The target is a HEPN domain-containing protein, with this sequence: MDKDEWFKQADYDMDTAEFMFSGERYFYSVFMCHLSIEKALKGLYIRKFKDAPPKTHNLLYLLEFIDLELTEDTYDFVFTLNRVSVLTRYPDDLQKMLEDYNKEKTNEILGKGKELLKWLKSK

Our starting binder is a nanobody, numbered sequentially along its chain: QWQLVESGGGLVQAGGSLRLSCTASGFTVSSHDTGWYRQTAGNEREWVAFISDDGYTTYADSVKGRFTISRDNAKNTVYLQMNSLKPEDTAVYYCAAFDASIFQLSWGQGTPVTVSS

A model of the two together, with the target as the first chain:
Amino acid sequence: MDKDEWFKQADYDMDTAEFMFSGERYFYSVFMCHLSIEKALKGLYIRKFKDAPPKTHNLLYLLEFIDLELTEDTYDFVFTLNRVSVLTRYPDDLQKMLEDYNKEKTNEILGKGKELLKWLKSK
Amino acid sequence: QWQLVESGGGLVQAGGSLRLSCTASGFTVSSHDTGWYRQTAGNEREWVAFISDDGYTTYADSVKGRFTISRDNAKNTVYLQMNSLKPEDTAVYYCAAFDASIFQLSWGQGTPVTVSS
Repeated sequence: MDKDEWFKQADYDMDTAEFMFSGERYFYSVFMCHLSIEKALKGLYIRKFKDAPPKTHNLLYLLEFIDLELTEDTYDFVFTLNRVSVLTRYPDDLQKMLEDYNKEKTNEILGKGKELLKWLKSK
Repeated sequence: QWQLVESGGGLVQAGGSLRLSCTASGFTVSSHDTGWYRQTAGNEREWVAFISDDGYTTYADSVKGRFTISRDNAKNTVYLQMNSLKPEDTAVYYCAAFDASIFQLSWGQGTPVTVSS
């Protein structure tokens, strides 16, 4: 899968995140937002190294390879989003996650996620 | 293989009504989240309406009170009843369904709706 295919898949995931938000499925909306950013980072990885990205869901780990200059606010957002990826891989704790996400919090995450995706794709 | 086929689009005068249909194959609409989106030229797709697997519905603010999403499980079809149509409702309308097994949306081909003033 080349960079353009990773970016296309990242766009599909962000569309799905918005779909889930529209259905008030806020936890799944955040999950799909994380997956979108992960794929965009993997697209940047393959552009830089011309090699398969690491098989990981850890956004901070992927960022270490890509050498992007992030603002503190953007880094904090990725850190927060990264915690969700760990929890979403173990669905038996799903009930706790449902309580932590409301419309306002999820809408903020989506807004930041869409801007970050746009910025990553510009690189 | 999932397929979604939209129909019912066309030309209508402002204030009029249309009903769009989305007939599904390869899955059952009663078991999956589905929704309607629309797209105007040069713009991103915009969410319009959502219906959950258990029948819960939500709507974009721009269409609340005018549009109703529903389904007929016997016909495996999702509907969008569009009333009090405005020229800004002019778009290509797409049906979408969420496949949780792969975390991806499946899309129909779209049906064009034109609302003339």

Every structure and outcome here is predicted by a model, and none is measured in an experiment.

## Position 52, S to Y

We begin in the binder's CDR2 loop with S to Y at position 52, and predicted binding is sharply reduced. The serine only grazes the target's R25, and with tyrosine there is no reliable placement of the binder. A broad, rigid ring may not fit this spot. The starting design remains the template, meaning the best design so far, on which each candidate is built.

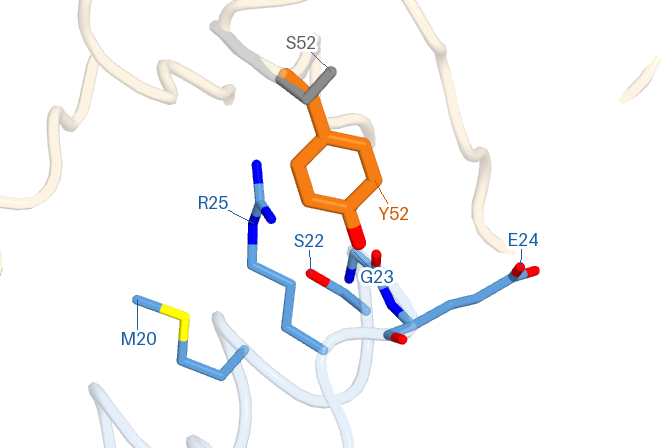
S to Y at position 52, overlaid on the template's pose near target G23, E24 and R25, with the old side chain gray, the new one orange and target residues blue. Only one of the repeated predictions is pictured each time, with dashes for its possible hydrogen bonds; the discussion ignores those that don't recur across predictions.

## Position 50, F to W

Also in CDR2, F to W at position 50 greatly reduces predicted binding. The phenylalanine lies against target F19, S22 and G23, where a helix gives way to a loop. The candidate has no dependable pose, so we can only infer that the larger double ring crowds this surface.

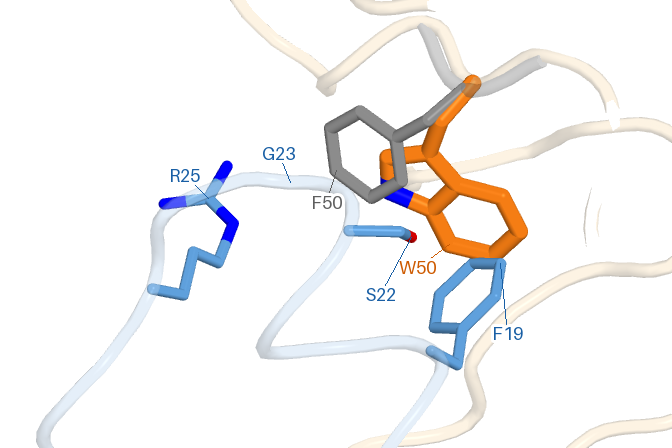
F to W at position 50, overlaid on the template's pose beside target F19, S22 and G23.

## Position 58, T to G

With T to G at position 58, predicted binding is reduced. This CDR2 threonine hydrogen bonds to the backbone of target S22 and rests against target E24. Glycine has no side chain to offer and makes the backbone more flexible, either of which could explain why the binder's placement becomes uncertain.

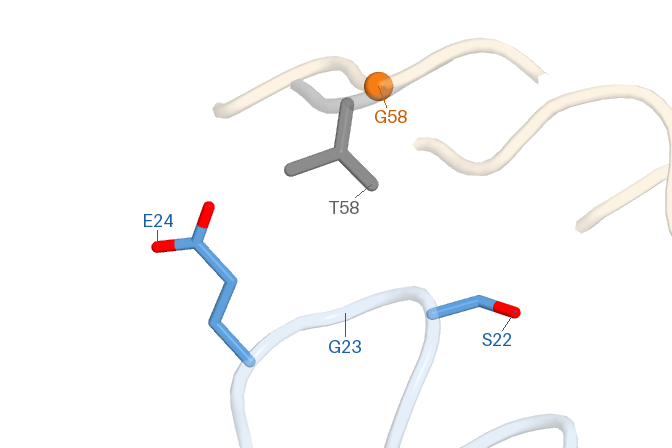
T to G at position 58, with target S22, G23 and E24.

## Position 105, L to I

Over in CDR3, L to I at position 105 reduces predicted binding. The leucine sits against T16 and F19 on the target helix, and its replacement yields no trustworthy complex. Isoleucine is just as large and similarly hydrophobic but branches closer to the backbone, which suggests that shape matters here.

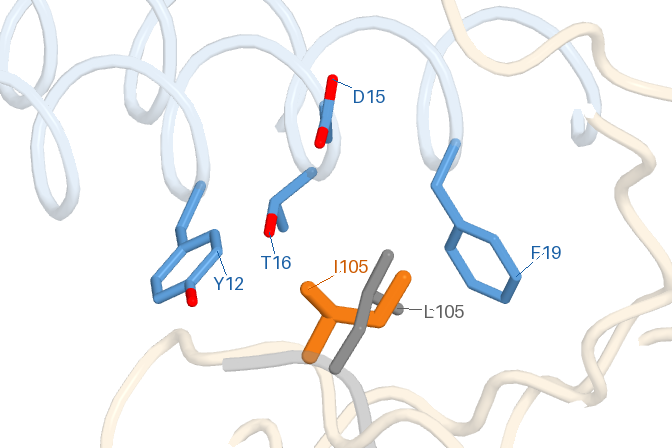
L to I at position 105, with target Y12, D15, T16 and F19.

## Position 105, L to F

Now take L to F at position 105. Predicted binding is strongly reduced. Leucine's fit against target T16 and F19 gives way to an unresolved pose. Aromatic rings often pair well, but this one is probably too long or too flat for the space beside target F19.

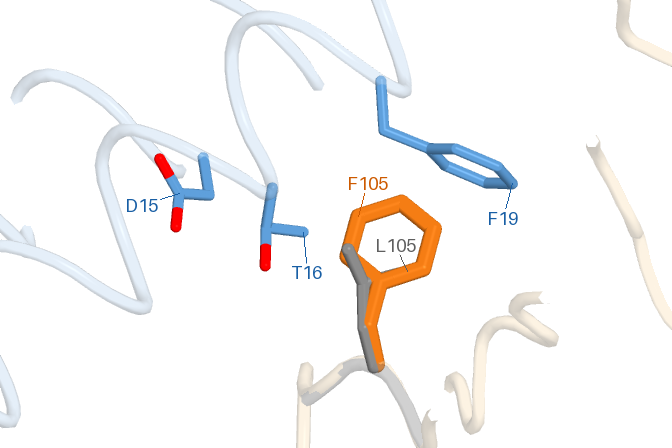
L to F at position 105, overlaid on the template's pose near target D15, T16 and F19.

## Position 35, G to Q

In CDR1, G to Q at position 35 leaves predicted binding much reduced. The glycine makes only glancing contact with target F19, and the glutamine candidate cannot be placed with confidence. Glycine may be useful precisely because it leaves room for the target's ring.

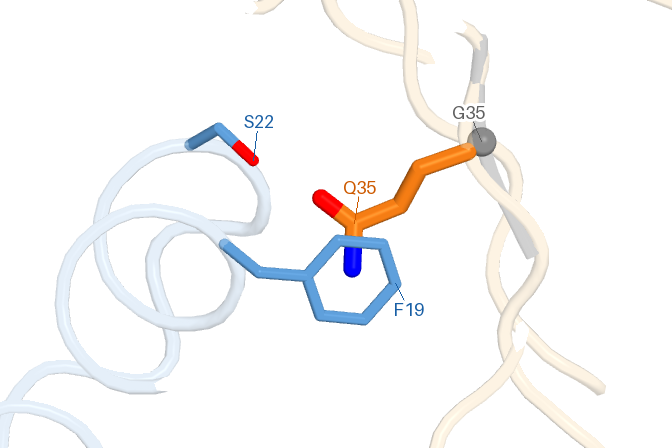
G to Q at position 35, overlaid on the template's pose beside target F19 and S22.

## Position 50, F to L

For F to L at position 50, predicted binding is reduced. Leucine keeps the site hydrophobic, yet no clear binding arrangement emerges. Since tryptophan also does poorly, the surface formed by target F19, S22 and G23 seems to prefer a flat ring of phenylalanine's size.

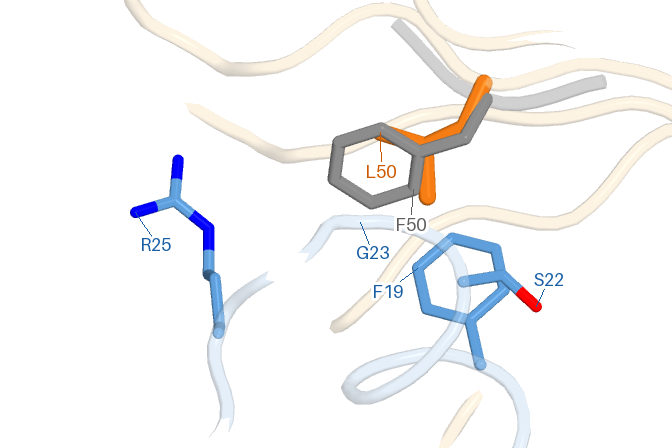
F to L at position 50, with target F19, S22 and G23.

## Positions 100 and 103

This candidate pairs two CDR3 mutations, A to P at position 100 and F to L at position 103. Predicted binding is greatly improved, and both enter the template. Neither alanine nor proline at 100 makes a lasting target contact, while the leucine meets target F31 and M32 just as the phenylalanine does. The contacts therefore don't explain the gain. Proline may stiffen the loop, or leucine may sit more comfortably, but we cannot credit either alone.

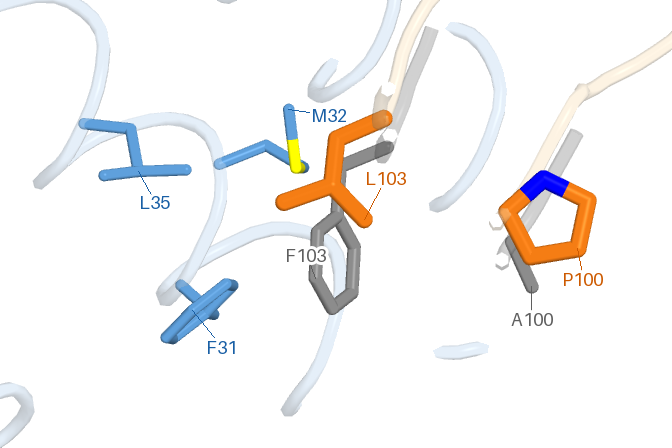
A to P at position 100 and F to L at position 103, with target F31, M32 and L35.

## Positions 33 and 104

Combining D to E at position 33 with Q to V at position 104 reduces predicted binding severely. In the template, CDR1's D33 touches target F19 and forms a salt bridge with target R25, while CDR3's Q104 hydrogen bonds to target Q9. The candidate's pose is uncertain. Glutamate keeps the charge but may overshoot, and valine's side chain cannot hydrogen bond, so either could be responsible.

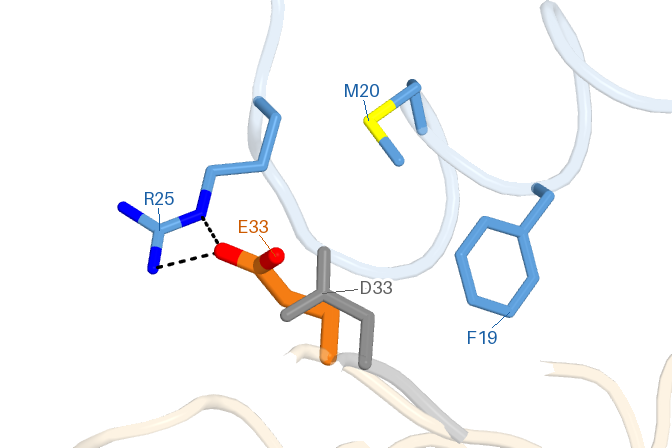
D to E at position 33, with target F19, M20 and R25.

## Position 58, T to N

The mutation T to N at position 58 reduces predicted binding. Asparagine preserves the hydrogen bond to the backbone of target S22 but gives up the packing against target E24. A salt bridge appears between the binder's R45 and the target's D15, evidently without making up the difference. Threonine's compact, branched shape may matter alongside its hydroxyl.

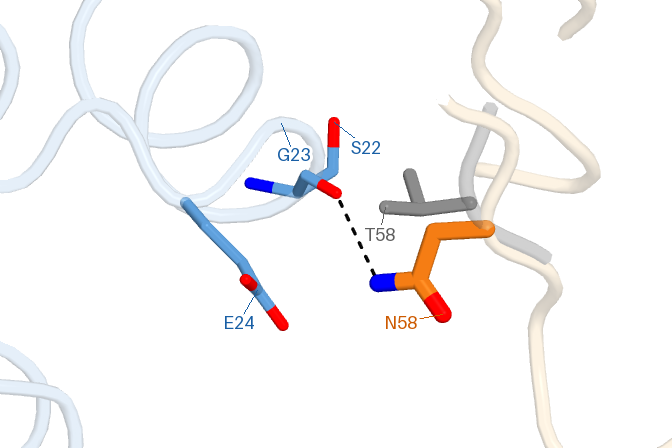
T to N at position 58, with target S22, G23 and E24.

## Positions 50 and 56

Here F to M at position 50 comes with Y to L at position 56, both in CDR2, and predicted binding is heavily reduced. Methionine still covers target F19, S22 and G23. Leucine still touches target E24, but without tyrosine's hydrogen bond to it.

Elsewhere, binder Y37 gains hydrogen bonds to the backbone of target D15 and F19, binder W47 meets target E18, and binder D33 stops packing against target R25. Losing the rings and the tyrosine hydroxyl may outweigh the new contacts, though we can't separate the two mutations.

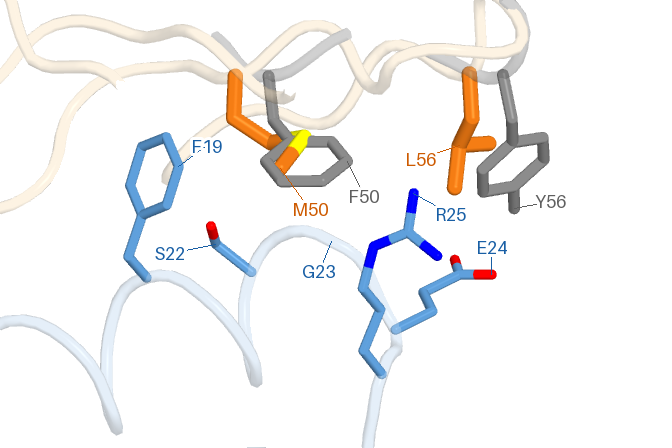
F to M at position 50 and Y to L at position 56, with target F19, S22, G23 and E24.

## Position 105, L to W

With L to W at position 105, predicted binding is greatly reduced. In the current template, leucine nestles against target D15, T16 and F19, whereas tryptophan gives no convincing pose. Taken with isoleucine and phenylalanine, this points to a site that is sensitive to branching and even less tolerant of bulk.

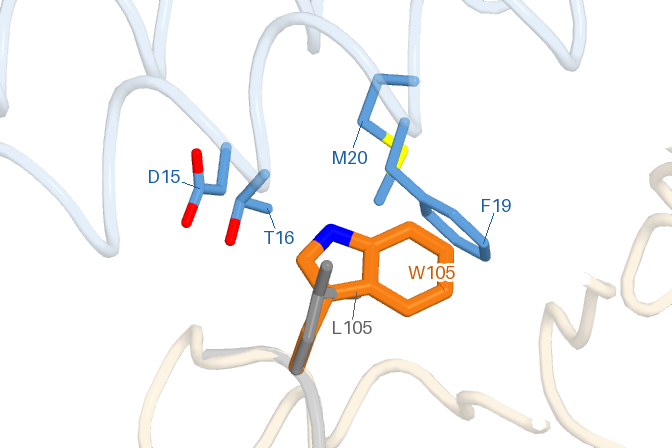
L to W at position 105, overlaid on the template's pose near target D15, T16 and F19.

## Position 52, S to K

Next, S to K at position 52 leaves predicted binding essentially unchanged. Where serine only brushes target R25, lysine lies against it and hydrogen bonds to the backbone of target G23. It also brings a positive charge near that of R25, and binder W47 loses its hydrogen bond to target S22. These effects may roughly cancel, and the template keeps serine.

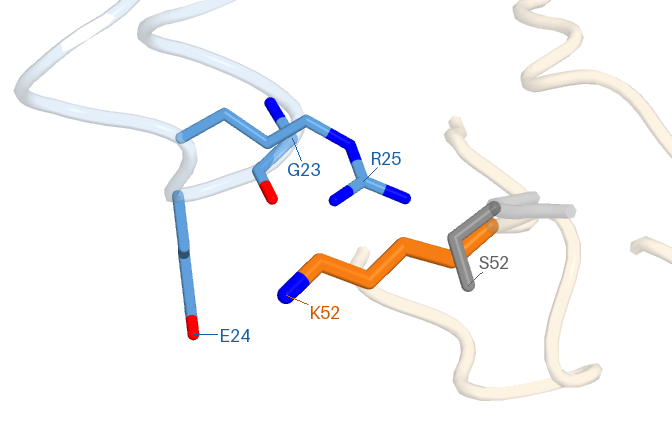
S to K at position 52, with target G23, E24 and R25.

## Positions 50 and 103

When F to L at position 50 joins L to N at position 103, predicted binding is sharply reduced. The template's contacts with target F19, S22 and G23, and with target F31 and M32, give way to an uncertain pose. We have seen the first mutation do harm alone. Putting a polar amide against the hydrophobic F31 and M32 plausibly adds to the cost.

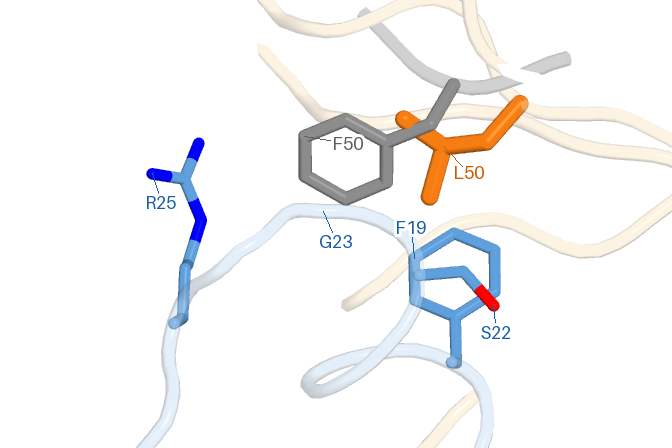
F to L at position 50, with target F19, S22, G23 and R25.

## Positions 35 and 52

This candidate carries G to N at position 35 and S to E at position 52, and its predicted binding is much reduced. The original residues just skim target F19 and R25, respectively, and the new pair gives no reliable complex. Glutamate could in principle attract R25, but asparagine may crowd F19, as we suspected for glutamine. Their separate effects are unknown.

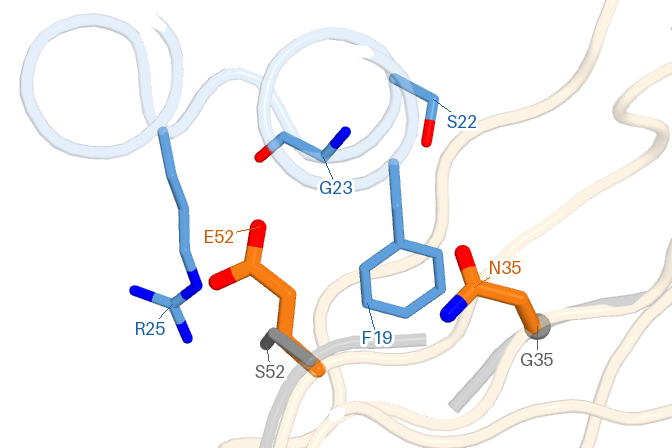
G to N at position 35 and S to E at position 52, overlaid on the template's pose near target F19 and R25.

## Position 52, S to R

With S to R at position 52, predicted binding is improved, and arginine joins the template. In place of serine's faint touch, it rests along target R25 and hydrogen bonds to the backbone of both target G23 and E24. As with lysine, like charges come close, and binder W47 loses its hydrogen bond to target S22.

The difference may be arginine's forked guanidinium group, which can span neighboring backbone oxygens. Its flexible stem could also reach the loop in a way that tyrosine's rigid ring cannot.

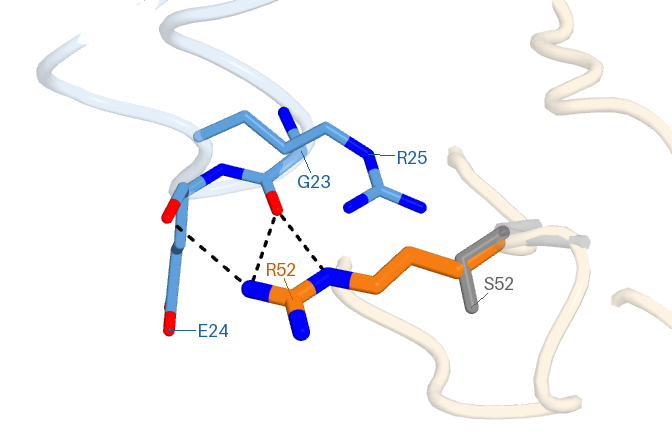
S to R at position 52, with target G23, E24 and R25.

## Position 104, Q to N

After Q to N at position 104, predicted binding is about the same. The shorter amide loses the hydrogen bond to target Q9 and only lightly touches target Y12 and T16. That suggests the bond contributes little, perhaps because water can stand in for it. The template retains glutamine.

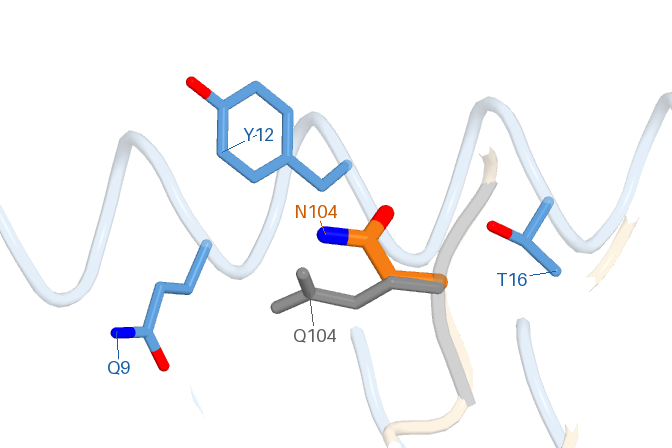
Q to N at position 104, with target Q9, Y12 and T16.

## Positions 33 and 96

Together, D to F at position 33 and A to I at position 96 strongly reduce predicted binding. The aspartate contacts target F19 and pairs with the charge of target R25, while the alanine, at the base of CDR3, scarcely reaches F19. No credible pose emerges for the candidate. Removing the salt bridge, adding bulk around F19, or both could account for that.

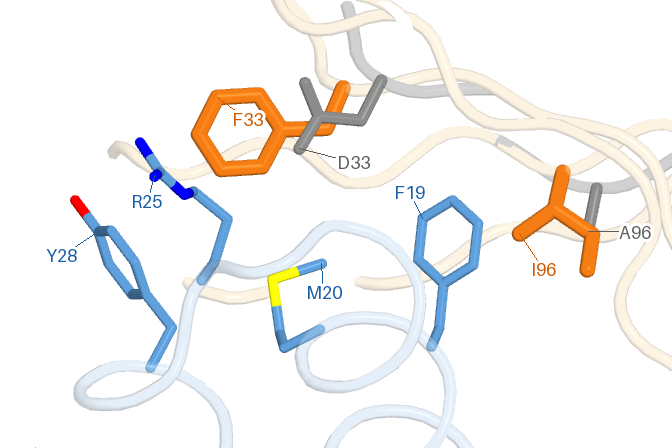
D to F at position 33 and A to I at position 96, with target F19, M20, R25 and Y28.

## Positions 58 and 103

Now pair T to R at position 58 with L to F at position 103. Predicted binding is reduced. Like threonine, arginine bonds to the backbone of target S22 and touches target E24. It adds a salt bridge to E24, packing against S22 and a hydrogen bond to the backbone of target F21. However, it approaches the target's positively charged K103, and binder R52 loses its bond to the E24 backbone.

At the binder's own position 103, phenylalanine meets target M32 as leucine does. Charge repulsion, the disturbed R52 or the restored ring could each offset the added contacts.

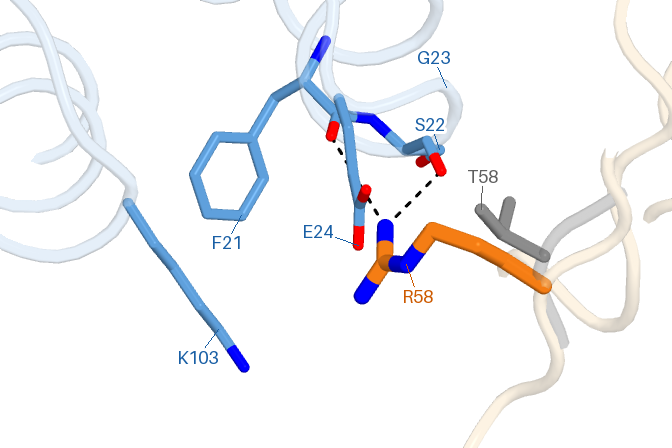
T to R at position 58, with target F21, S22, E24 and K103.

## The resulting design

The best design overall carries S to R at position 52, A to P at position 100 and F to L at position 103: QWQLVESGGGLVQAGGSLRLSCTASGFTVSSHDTGWYRQTAGNEREWVAFIRDDGYTTYADSVKGRFTISRDNAKNTVYLQMNSLKPEDTAVYYCAAFDPSILQLSWGQGTPVTVSS

Its predicted binding is greatly improved over the start, and its modelled interface is moderately confident.

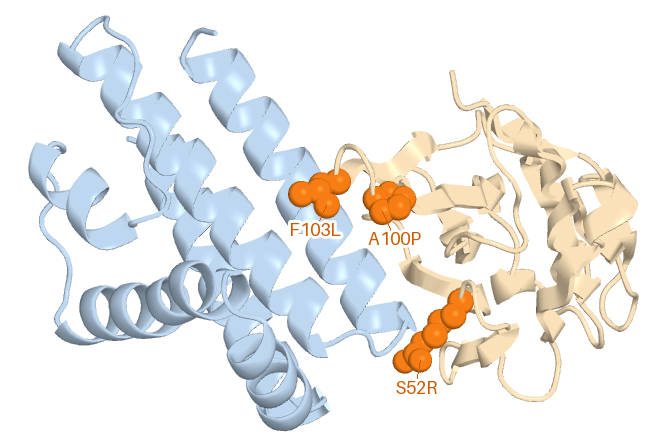
The whole final complex, with the target pale blue, the binder pale orange and side chains that differ from the start as orange spheres.

So what does this target want? The predictions favor a closely fitted hydrophobic surface around target F19, supplied by binder Y37, F50, F98 and L105. Phenylalanine at 50 and leucine at 105 beat every replacement tried, while 37 and 98 are untested. Nearby, glycine at binder position 35, and possibly alanine at 96, appear to leave needed room.

Along the target's S22 to R25 stretch, the predictions favor polar partners: binder D33 and D53 for salt bridges to R25, Y56 for a hydrogen bond to E24, and T58 and R52 for bonds to the target backbone. In CDR3, they favor proline at 100 together with a hydrophobic leucine at 103 facing target M32, and they accept either amide at 104.

The predictions argue against adding bulk around target F19, putting tyrosine at binder position 52, or trading away threonine at 58. On this target, they favor preserving a close fit over simply adding contacts.